# Antibody Fv substitutions against a bacterial SRPBCC family protein

The target is a bacterial protein of the SRPBCC family. Its modelled binding site spans helices, loops and strands, mixing charged side chains with small hydrophobic patches.

Target sequence: MTITVSEEINAPREHIWNIITDIDSWADTISGIVSIEVIDRPDTGLVGMKWREKRVLFGKEAVETMWISAAEPNSWYETTAENHGAVYSTRVSLDDSNHKVILTMSFSATPTTLISKIMSLMSFMFNGTLRKMLQNDLADIRKIAEIR

Starting antibody Fv: VH: QVQLQQSDAELVKPGASVKISCKASGYTFTKYNMHWAKQKPEQGLEWIGYIIPKYGATKYNEKFKGKATLTADKSSSTAYMQLNSLTSEDSAVYFCKRRKFGHWGQGTTLTVSS VL: DIQMTQSPASLSVSVGETVTITCRASENINNRLAWYQQKQGKSPQLLVYAAKLLADGVPSRFSGSGSGTQYSLKINSLQSEDFGSYYCQHDEPTSLTFGGGTRLEIK

Here is the predicted structure of the unmutated complex.
Amino acid sequence: MTITVSEEINAPREHIWNIITDIDSWADTISGIVSIEVIDRPDTGLVGMKWREKRVLFGKEAVETMWISAAEPNSWYETTAENHGAVYSTRVSLDDSNHKVILTMSFSATPTTLISKIMSLMSFMFNGTLRKMLQNDLADIRKIAEIR
Amino acid sequence: QVQLQQSDAELVKPGASVKISCKASGYTFTKYNMHWAKQKPEQGLEWIGYIIPKYGATKYNEKFKGKATLTADKSSSTAYMQLNSLTSEDSAVYFCKRRKFGHWGQGTTLTVSS
Amino acid sequence: DIQMTQSPASLSVSVGETVTITCRASENINNRLAWYQQKQGKSPQLLVYAAKLLADGVPSRFSGSGSGTQYSLKINSLQSEDFGSYYCQHDEPTSLTFGGGTRLEIK
């Protein structure tokens, strides 16, 4: 399962990068995030940054532990979460287009057990809701980024 | 425990300026935007604008451009709102507020009288 | 800009009654709506966020509902401490828009 959303942002690449990597501030920037608790912070770079993220999903609070598993500064990073027999991965990337920056999120889920394959049939029914959530997150980021 | 402590009530003459403070504690000041609102007696709440304390960037409700100026001092964890060219229409209670989780200052009453 | 239309402007009701306050947005706000209670001379206090989630310490007689452009706050079995003013607010990262308010008075 893969969901990809994009947003064109009229702001400098470095400014957008600072916003999307300032994990401590996401609870203020992103309306769907209730709180962020940083668990591990690497001495240098982004890889190994780990946090607990509380969200409103389907009218309820849901909690996920995530970490940055790979990164290329000012270009992209990848977050990973592991839950209920599946590995969840989100690639967050910046690209240039027509004097603007395109912010892309690609969310994917890979079942790791036979039981999780059965449950993936139910996740197919929720793809539209997840796409809308991700698009709303990008819109929140764009609105903040375009002020500076 | 998040707290927003505002400066005391002000009584000022028309044409003057006033600067209202909002001191934040119980959280990292630079991680949350600070909003300001106006409430005239027995009337609703009007959004004035906000500041991003980390960068000093501001956005204003168009109605308050030129009237209000928002600043922040990161070292004291304090946001400020200056109101200029005061008239009786500016008499109100002014609140600072953090966007998330309903954290408001106690309000600062401004009275503009000749 | 998004406009929030709140109704009724005032209600006169008795303890034990059930009340509903509504808030209409000029466009879809994707459940980005909060409800506040304000007692006279006090700052507003959060009741509901994300349209439907109760804030910590809020009694279960309060409930939020709605989606899209139509939202409601319901108070079941009204208590004497529930009288005051109520406001809806669109929860947007770059602006705040308040409804006009509802004054809830004892009959």
């Amino acid at each position: 399962m893969t969901i990809t959303v994009s947003e064109e942002i009229n702001a400098p690449r470095e400014h957008i990068w600072n916003i999307i990597t300032d994990i401590d501030s996401w609870a203020d920037t992103i309306s769907g995030i209730v709180s962020i608790e940083v668990i591990d912070r690497p001495d240098t770079g982004l890889v190994g940054m780990k946090w607990r993220e509380k969200r409103v999903l389907f009218g309820k609070e849901a909690v996920e532990t995530m970490w940055i598993s790979a990164a290329e500064p000012n270009s992209w990073y990848e977050t990973t979460a592991e839950n209920h027999g599946a590995v969840y991965s989100t690639r967050v990337s910046l690209d240039d287009s027509n004097h603007k920056v395109i912010l892309t999120m690609s969310f994917s889920a890979t079942p790791t057990t036979l039981i999780s394959k059965i449950m993936s049939l139910m996740s197919f029914m929720f793809n539209g809701t997840l796409r809308k959530m991700l698009q709303n997150d990008l819109a929140d980021i764009r609105k903040i980024a375009e002020i500076r | 425990q998040v707290q927003l402590q505002q400066s005391d009530a002000e009584l000022v003459k028309p044409g003057a300026s006033v600067k209202i403070s909002c001191k934040a504690s119980g959280y990292t000041f630079t991680k949350y935007n600070m909003h300001w609102a106006k409430q005239k007696p027995e009337q609703g709440l009007e959004w004035i604008g906000y500041i991003i304390p980390k960068y000093g960037a501001t956005k204003y409700n168009e109605k308050f451009k030129g009237k209000a100026t928002l600043t922040a001092d990161k070292s004291s964890s304090t946001a400020y709102m200056q109101l200029n060219s005061l008239t009786s229409e500016d008499s109100a209670v002014y609140f600072c507020k953090r966007r998330k989780f309903g954290h408001w200052g106690q309000g600062t009453t401004l009275t503009v009288s000749s | 800009d998004i406009q929030m239309t709140q109704s009724p402007a005032s209600l006169s009701v008795s303890v034990g009654e059930t009340v509903t306050i509504t808030c209409r947005a000029s466009e879809n706000i994707n459940n980005r709506l909060a409800w506040y209670q304000q007692k006279q001379g006090k700052s507003p206090q959060l009741l509901v966020y994300a349209a439907k989630l109760l804030a910590d310490g809020v009694p279960s007689r309060f409930s939020g509902s709605g989606s899209g452009t139509q939202y409601s706050l319901k108070i079941n079995s009204l208590q004497s401490e529930d009288f005051g003013s109520y406001y809806c607010q669109h929860d947007e990262p770059t602006s705040l828009t308040f409804g006009g308010g509802t004054r809830l008075e004892i009959k």

All structures and binding effects described here come from computational prediction, not laboratory measurement. Numbering runs sequentially along each chain. Binder residues are marked heavy or light, and unmarked residues belong to the target. Each mutant is made from and compared with the baseline, the best design so far.

## Heavy-chain contacts near Asp22, Arg148 and Val34

Changing heavy lysine 31 to tyrosine and heavy lysine 54 to tyrosine gives what is probably, by prediction, a far worse binder. Both lysines form salt bridges with Asp22, which neutral tyrosines cannot keep. That loss is a plausible cause, but the mutant has no reliable modelled pose to confirm it. The starting design remains the baseline.

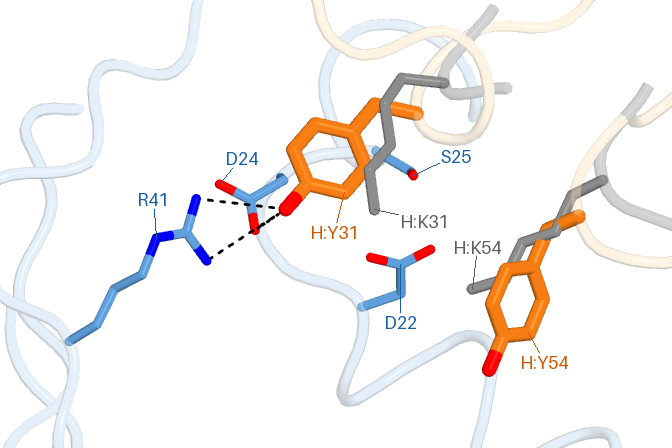
Heavy lysine 31 to tyrosine and heavy lysine 54 to tyrosine near Asp22, Asp24 and Ser25, with old side chains gray, new ones orange and target residues blue. Throughout, dashed lines are the polar contacts of just the one model drawn; some don't hold up in repeat predictions, and the text doesn't count them.

For predicted binding, heavy isoleucine 52 to phenylalanine is highly beneficial. The isoleucine, in CDR-H2, makes no consistent contact, whereas the phenylalanine rests against Arg148. Heavy Asn33 also gains a hydrogen bond to that arginine. The larger, flat ring probably offers a surface that isoleucine cannot. This mutant becomes the baseline.

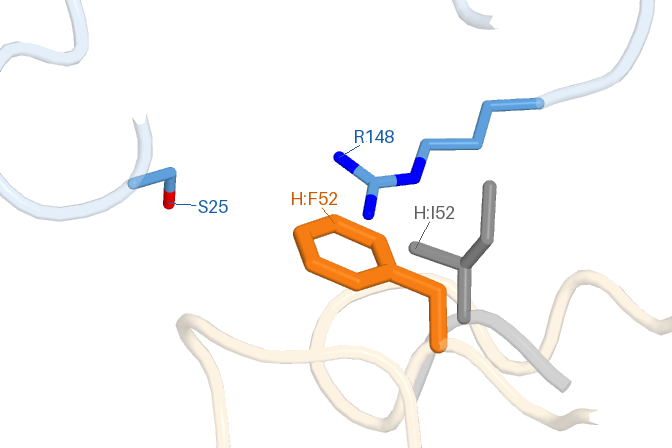
Heavy isoleucine 52 to phenylalanine beside Ser25 and Arg148.

The computed binding call for heavy phenylalanine 101 to isoleucine is a large loss. The CDR-H3 ring lies against Val34, while isoleucine finds no lasting partner. Both side chains are hydrophobic, so reach or shape seems to matter here. The phenylalanine stays.

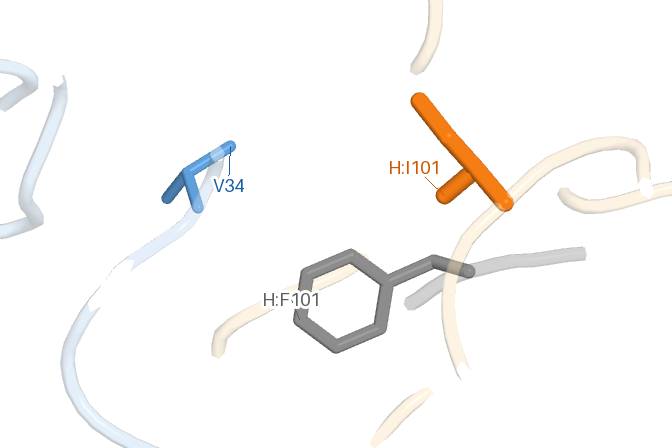
Heavy phenylalanine 101 to isoleucine beside Val34.

## The Val56 strand and the Ile144 helix

Light alanine 50 to serine with light leucine 53 to phenylalanine is predicted to be unfavorable for binding. Both original CDR-L2 residues sit against Val56. Serine only grazes Val34 and Val56, while phenylalanine spreads over Val56, Lys60 and Glu61. A hydroxyl may suit the valines poorly, but the two effects cannot be separated, and neither substitution is kept.

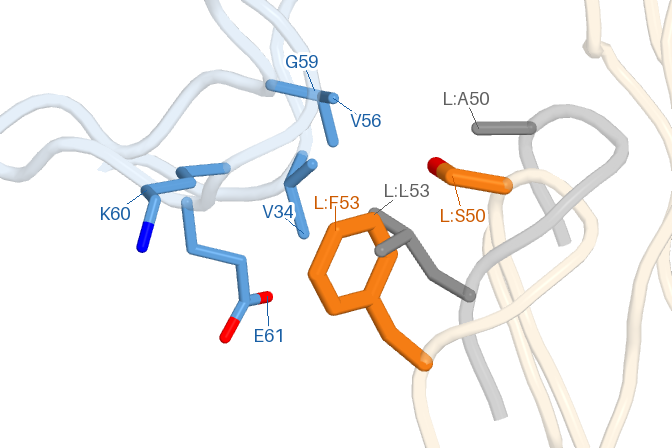
Light alanine 50 to serine and light leucine 53 to phenylalanine near Val34, Val56, Lys60 and Glu61.

With heavy phenylalanine 52 to glutamate and light tyrosine 49 to leucine, the model points to a worse binder. Glutamate stays against Arg148 and adds a salt bridge to it. Leucine, in the framework, loses the tyrosine's hydrogen bond to Glu61, and the bridge from heavy Lys31 to Asp22 also disappears. The new charge pair apparently does not offset what is lost, and the baseline stands.

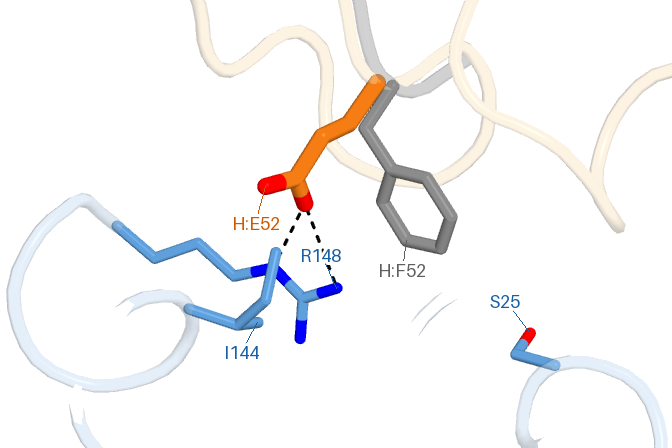
Heavy phenylalanine 52 to glutamate near Ser25, Ile144 and Arg148.

For modelled binding, heavy asparagine 33 to histidine with light threonine 94 to tryptophan is strongly detrimental. Histidine, in CDR-H1, still contacts Asp28 and Arg148 but lacks asparagine's hydrogen bond to the arginine. Tryptophan, in CDR-L3, adds Asp140 to threonine's contacts with Lys143, Ile144 and Ile147, while light Glu92 loses its salt bridge to Lys143. The added bulk may disturb nearby polar pairs. Both substitutions are dropped.

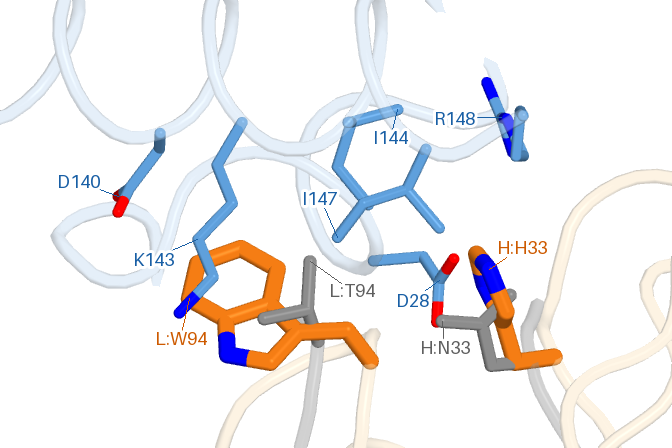
Heavy asparagine 33 to histidine and light threonine 94 to tryptophan near Asp28, Asp140, Lys143, Ile144, Ile147 and Arg148.

The prediction for heavy phenylalanine 52 to leucine with light threonine 94 to histidine is a steep loss of binding. The pair removes the ring against Arg148 and enlarges the residue facing Lys143, Ile144 and Ile147. Either could be responsible, and the complex is too uncertain to show new contacts. Neither is retained.

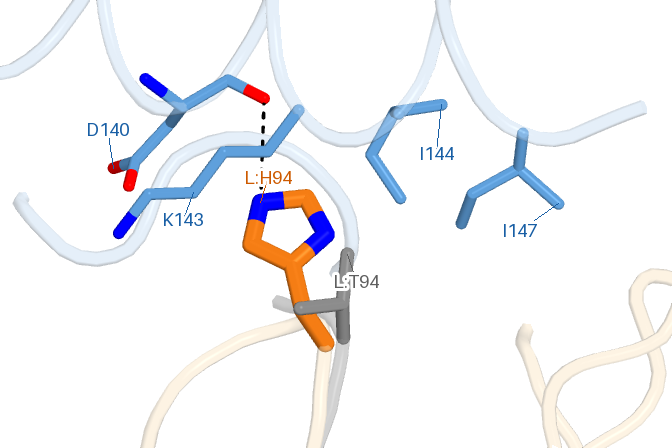
Light threonine 94 to histidine near Asp140, Lys143, Ile144 and Ile147.

Light leucine 53 to isoleucine is roughly neutral for predicted binding. Isoleucine keeps the contact with Val56 and also reaches Lys60 and Glu61, so either aliphatic shape appears adequate. The baseline keeps leucine.

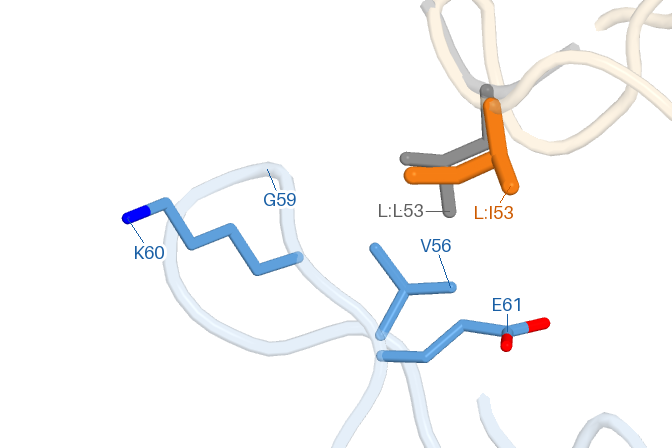
Light leucine 53 to isoleucine near Val56, Lys60 and Glu61.

## The acidic patch and the Ser31 loop

Heavy lysine 31 to aspartate, heavy tyrosine 50 to asparagine and light leucine 53 to isoleucine together give what is probably a better binder, as computed. Aspartate keeps a backbone hydrogen bond to Ser25 but gives up the Asp22 salt bridge and places negative charge near Asp22 and Asp24. Asparagine loses the tyrosine's glancing contact with Ile147, and isoleucine stays on Val56.

These local contacts do not explain the gain. Adjustments elsewhere may contribute, as heavy Asn33 adds a hydrogen bond to Asp28 and heavy Phe52 meets Ile144. All three substitutions enter the baseline, with none individually credited.

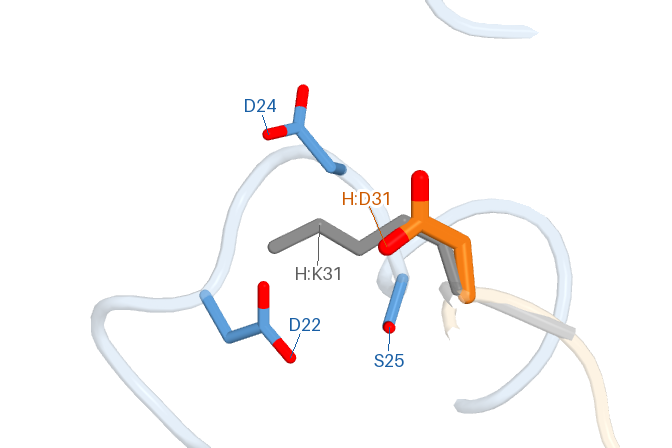
Heavy lysine 31 to aspartate near Asp22, Asp24 and Ser25.

For expected binding, combining heavy asparagine 50 to tyrosine, heavy lysine 100 to phenylalanine and light proline 93 to alanine is severely detrimental. In the baseline, the asparagine has no regular partner, the proline lies against Asp140 and Ile144, and the CDR-H3 lysine hydrogen-bonds to the backbone of Ala27, Ile30 and Ile33. A phenyl ring cannot donate those bonds, which is one possible cause. The mutant cannot be placed reliably and is set aside.

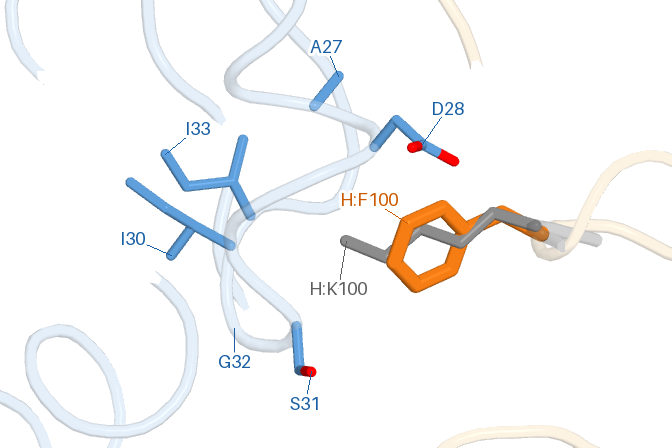
Heavy lysine 100 to phenylalanine, laid onto the baseline pose, near Ala27, Ile30, Ser31 and Ile33.

The modelled binding call for heavy alanine 57 to leucine with light arginine 32 to glutamine is essentially no change. Alanine sits against Ile147 and Arg148, whereas leucine only brushes His15, Ile144 and Ile147. Glutamine preserves the CDR-L1 contact with Ser31, suggesting that this contact needs no positive charge. Neither substitution is carried forward.

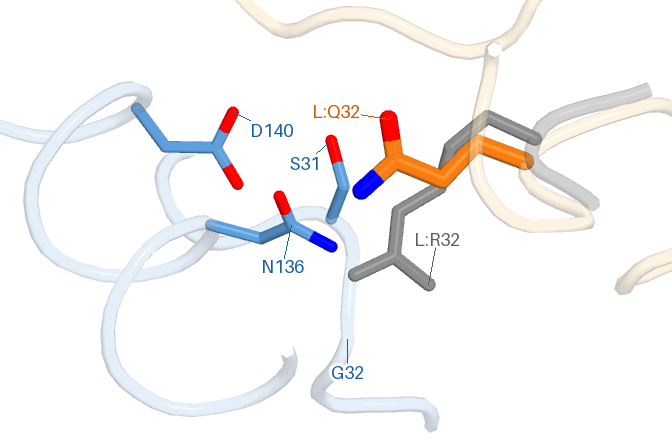
Light arginine 32 to glutamine near Ser31, Asn136 and Asp140.

Heavy lysine 54 to tyrosine is unfavorable for computed binding. This CDR-H2 lysine forms a salt bridge with Asp22 and a hydrogen bond with Ser25, while tyrosine holds no stable contact. As the sole substitution, it suggests that a flexible cation suits this acidic patch. The lysine stays.

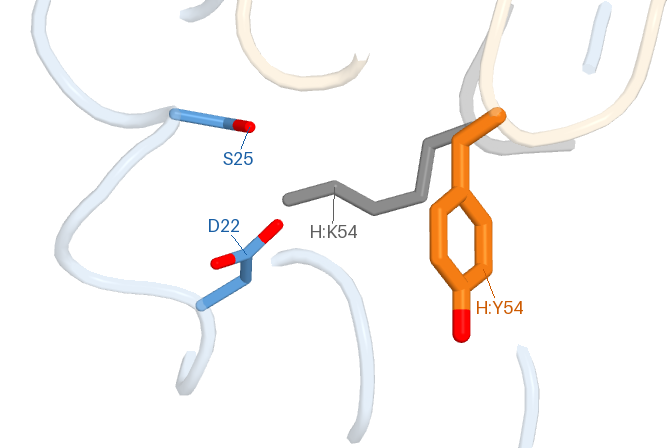
Heavy lysine 54 to tyrosine beside Asp22 and Ser25.

With heavy lysine 54 to glutamine and heavy lysine 100 to leucine, the prediction is a much worse binder. Glutamine reduces the Asp22 salt bridge to a hydrogen bond. Leucine touches Ala27 but cannot replace the bonds to the backbone of Ala27, Ile30 and Ile33. Losing either ammonium group could account for the drop, and the baseline is unchanged.

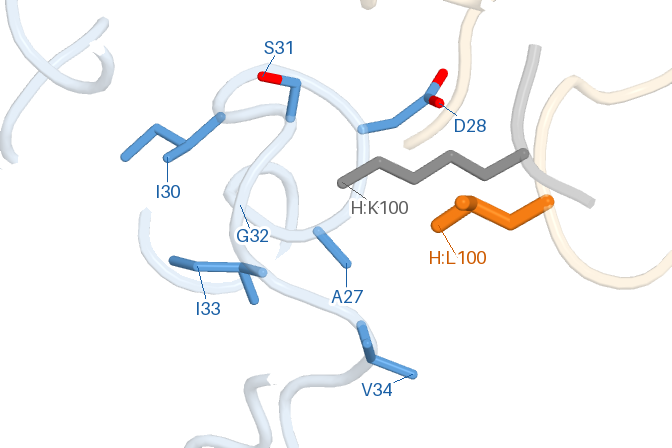
Heavy lysine 100 to leucine near Ala27, Ile30, Ser31 and Ile33.

For predicted binding, heavy asparagine 33 to serine with heavy arginine 99 to methionine is beneficial. Serine keeps the hydrogen bonds to Asp28 and adds one to Arg148, which heavy Phe52 and heavy Tyr55 now also contact. Methionine, in CDR-H3, merely skims Asp28, giving up arginine's hydrogen bonds to Ser31 and the backbone of Asp28 and Thr29. A better fit around Arg148 may outweigh that loss, although neither substitution is tested alone. Both join the baseline.

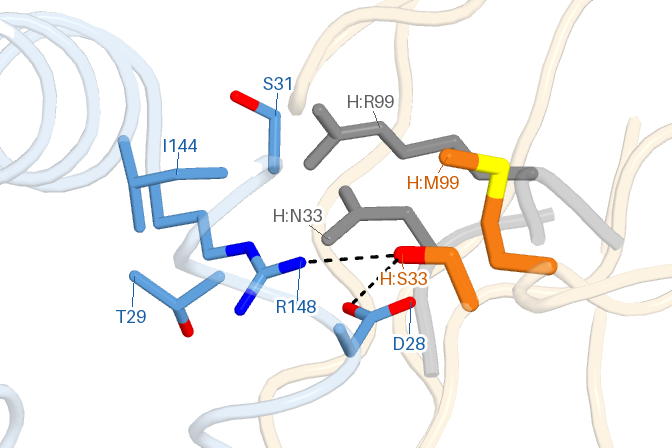
Heavy asparagine 33 to serine and heavy arginine 99 to methionine near Asp28, Thr29, Ser31 and Arg148.

The computed call for heavy lysine 100 to threonine with light tyrosine 49 to aspartate is a large loss of binding. Threonine is probably too short to reproduce lysine's bonds to the target backbone. Aspartate removes a residue that touches Val34 and hydrogen-bonds to Glu61, and it could repel that glutamate. No dependable pose supports either explanation, and the mutant is not kept.

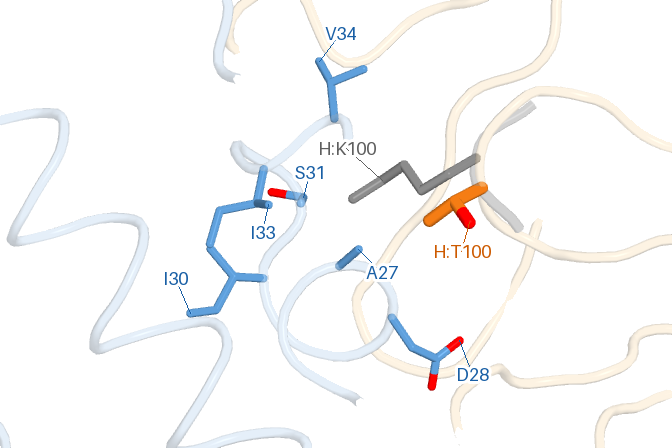
Heavy lysine 100 to threonine, laid onto the baseline pose, near Ala27, Ile30, Ser31 and Ile33.

## The whole interface

The best design carries heavy Asp31, heavy Ser33, heavy Asn50, heavy Phe52, heavy Met99 and light Ile53, and is predicted to bind far better than the start.

Final sequence: VH: QVQLQQSDAELVKPGASVKISCKASGYTFTDYSMHWAKQKPEQGLEWIGNIFPKYGATKYNEKFKGKATLTADKSSSTAYMQLNSLTSEDSAVYFCKRMKFGHWGQGTTLTVSS VL: DIQMTQSPASLSVSVGETVTITCRASENINNRLAWYQQKQGKSPQLLVYAAKILADGVPSRFSGSGSGTQYSLKINSLQSEDFGSYYCQHDEPTSLTFGGGTRLEIK

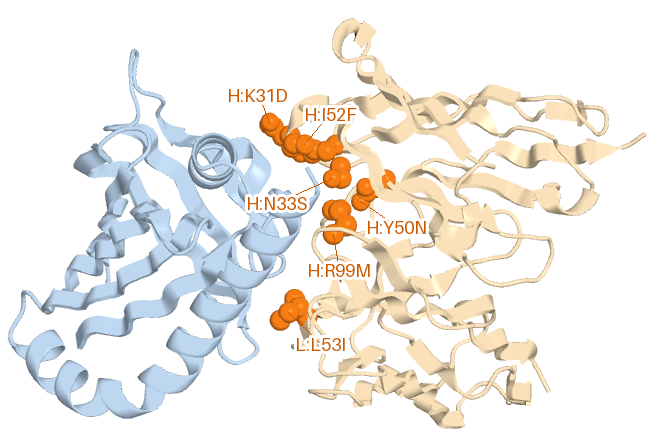
The final complex, with the target pale blue, the binder pale orange and side chains that differ from the start as orange spheres.

The predictions favor aromatic rings at heavy 52, against Arg148, and heavy 101, against Val34, along with lysine at heavy 54 facing Asp22. Single substitutions support each of these. Combined substitutions give less direct support to lysine at heavy 100, bonding to the target backbone, and a small polar residue at heavy 33, between Asp28 and Arg148. They likewise favor tyrosine at light 49, by Glu61, and compact threonine at light 94. Against Val56, alanine at light 50 serves with either leucine or isoleucine at light 53.

The predictions disfavor trading the heavy-chain phenylalanines for aliphatic residues. Every mutant that replaces heavy Lys54 or heavy Lys100, or enlarges light Thr94, also fares worse. An added contact or salt bridge does not by itself ensure better predicted binding.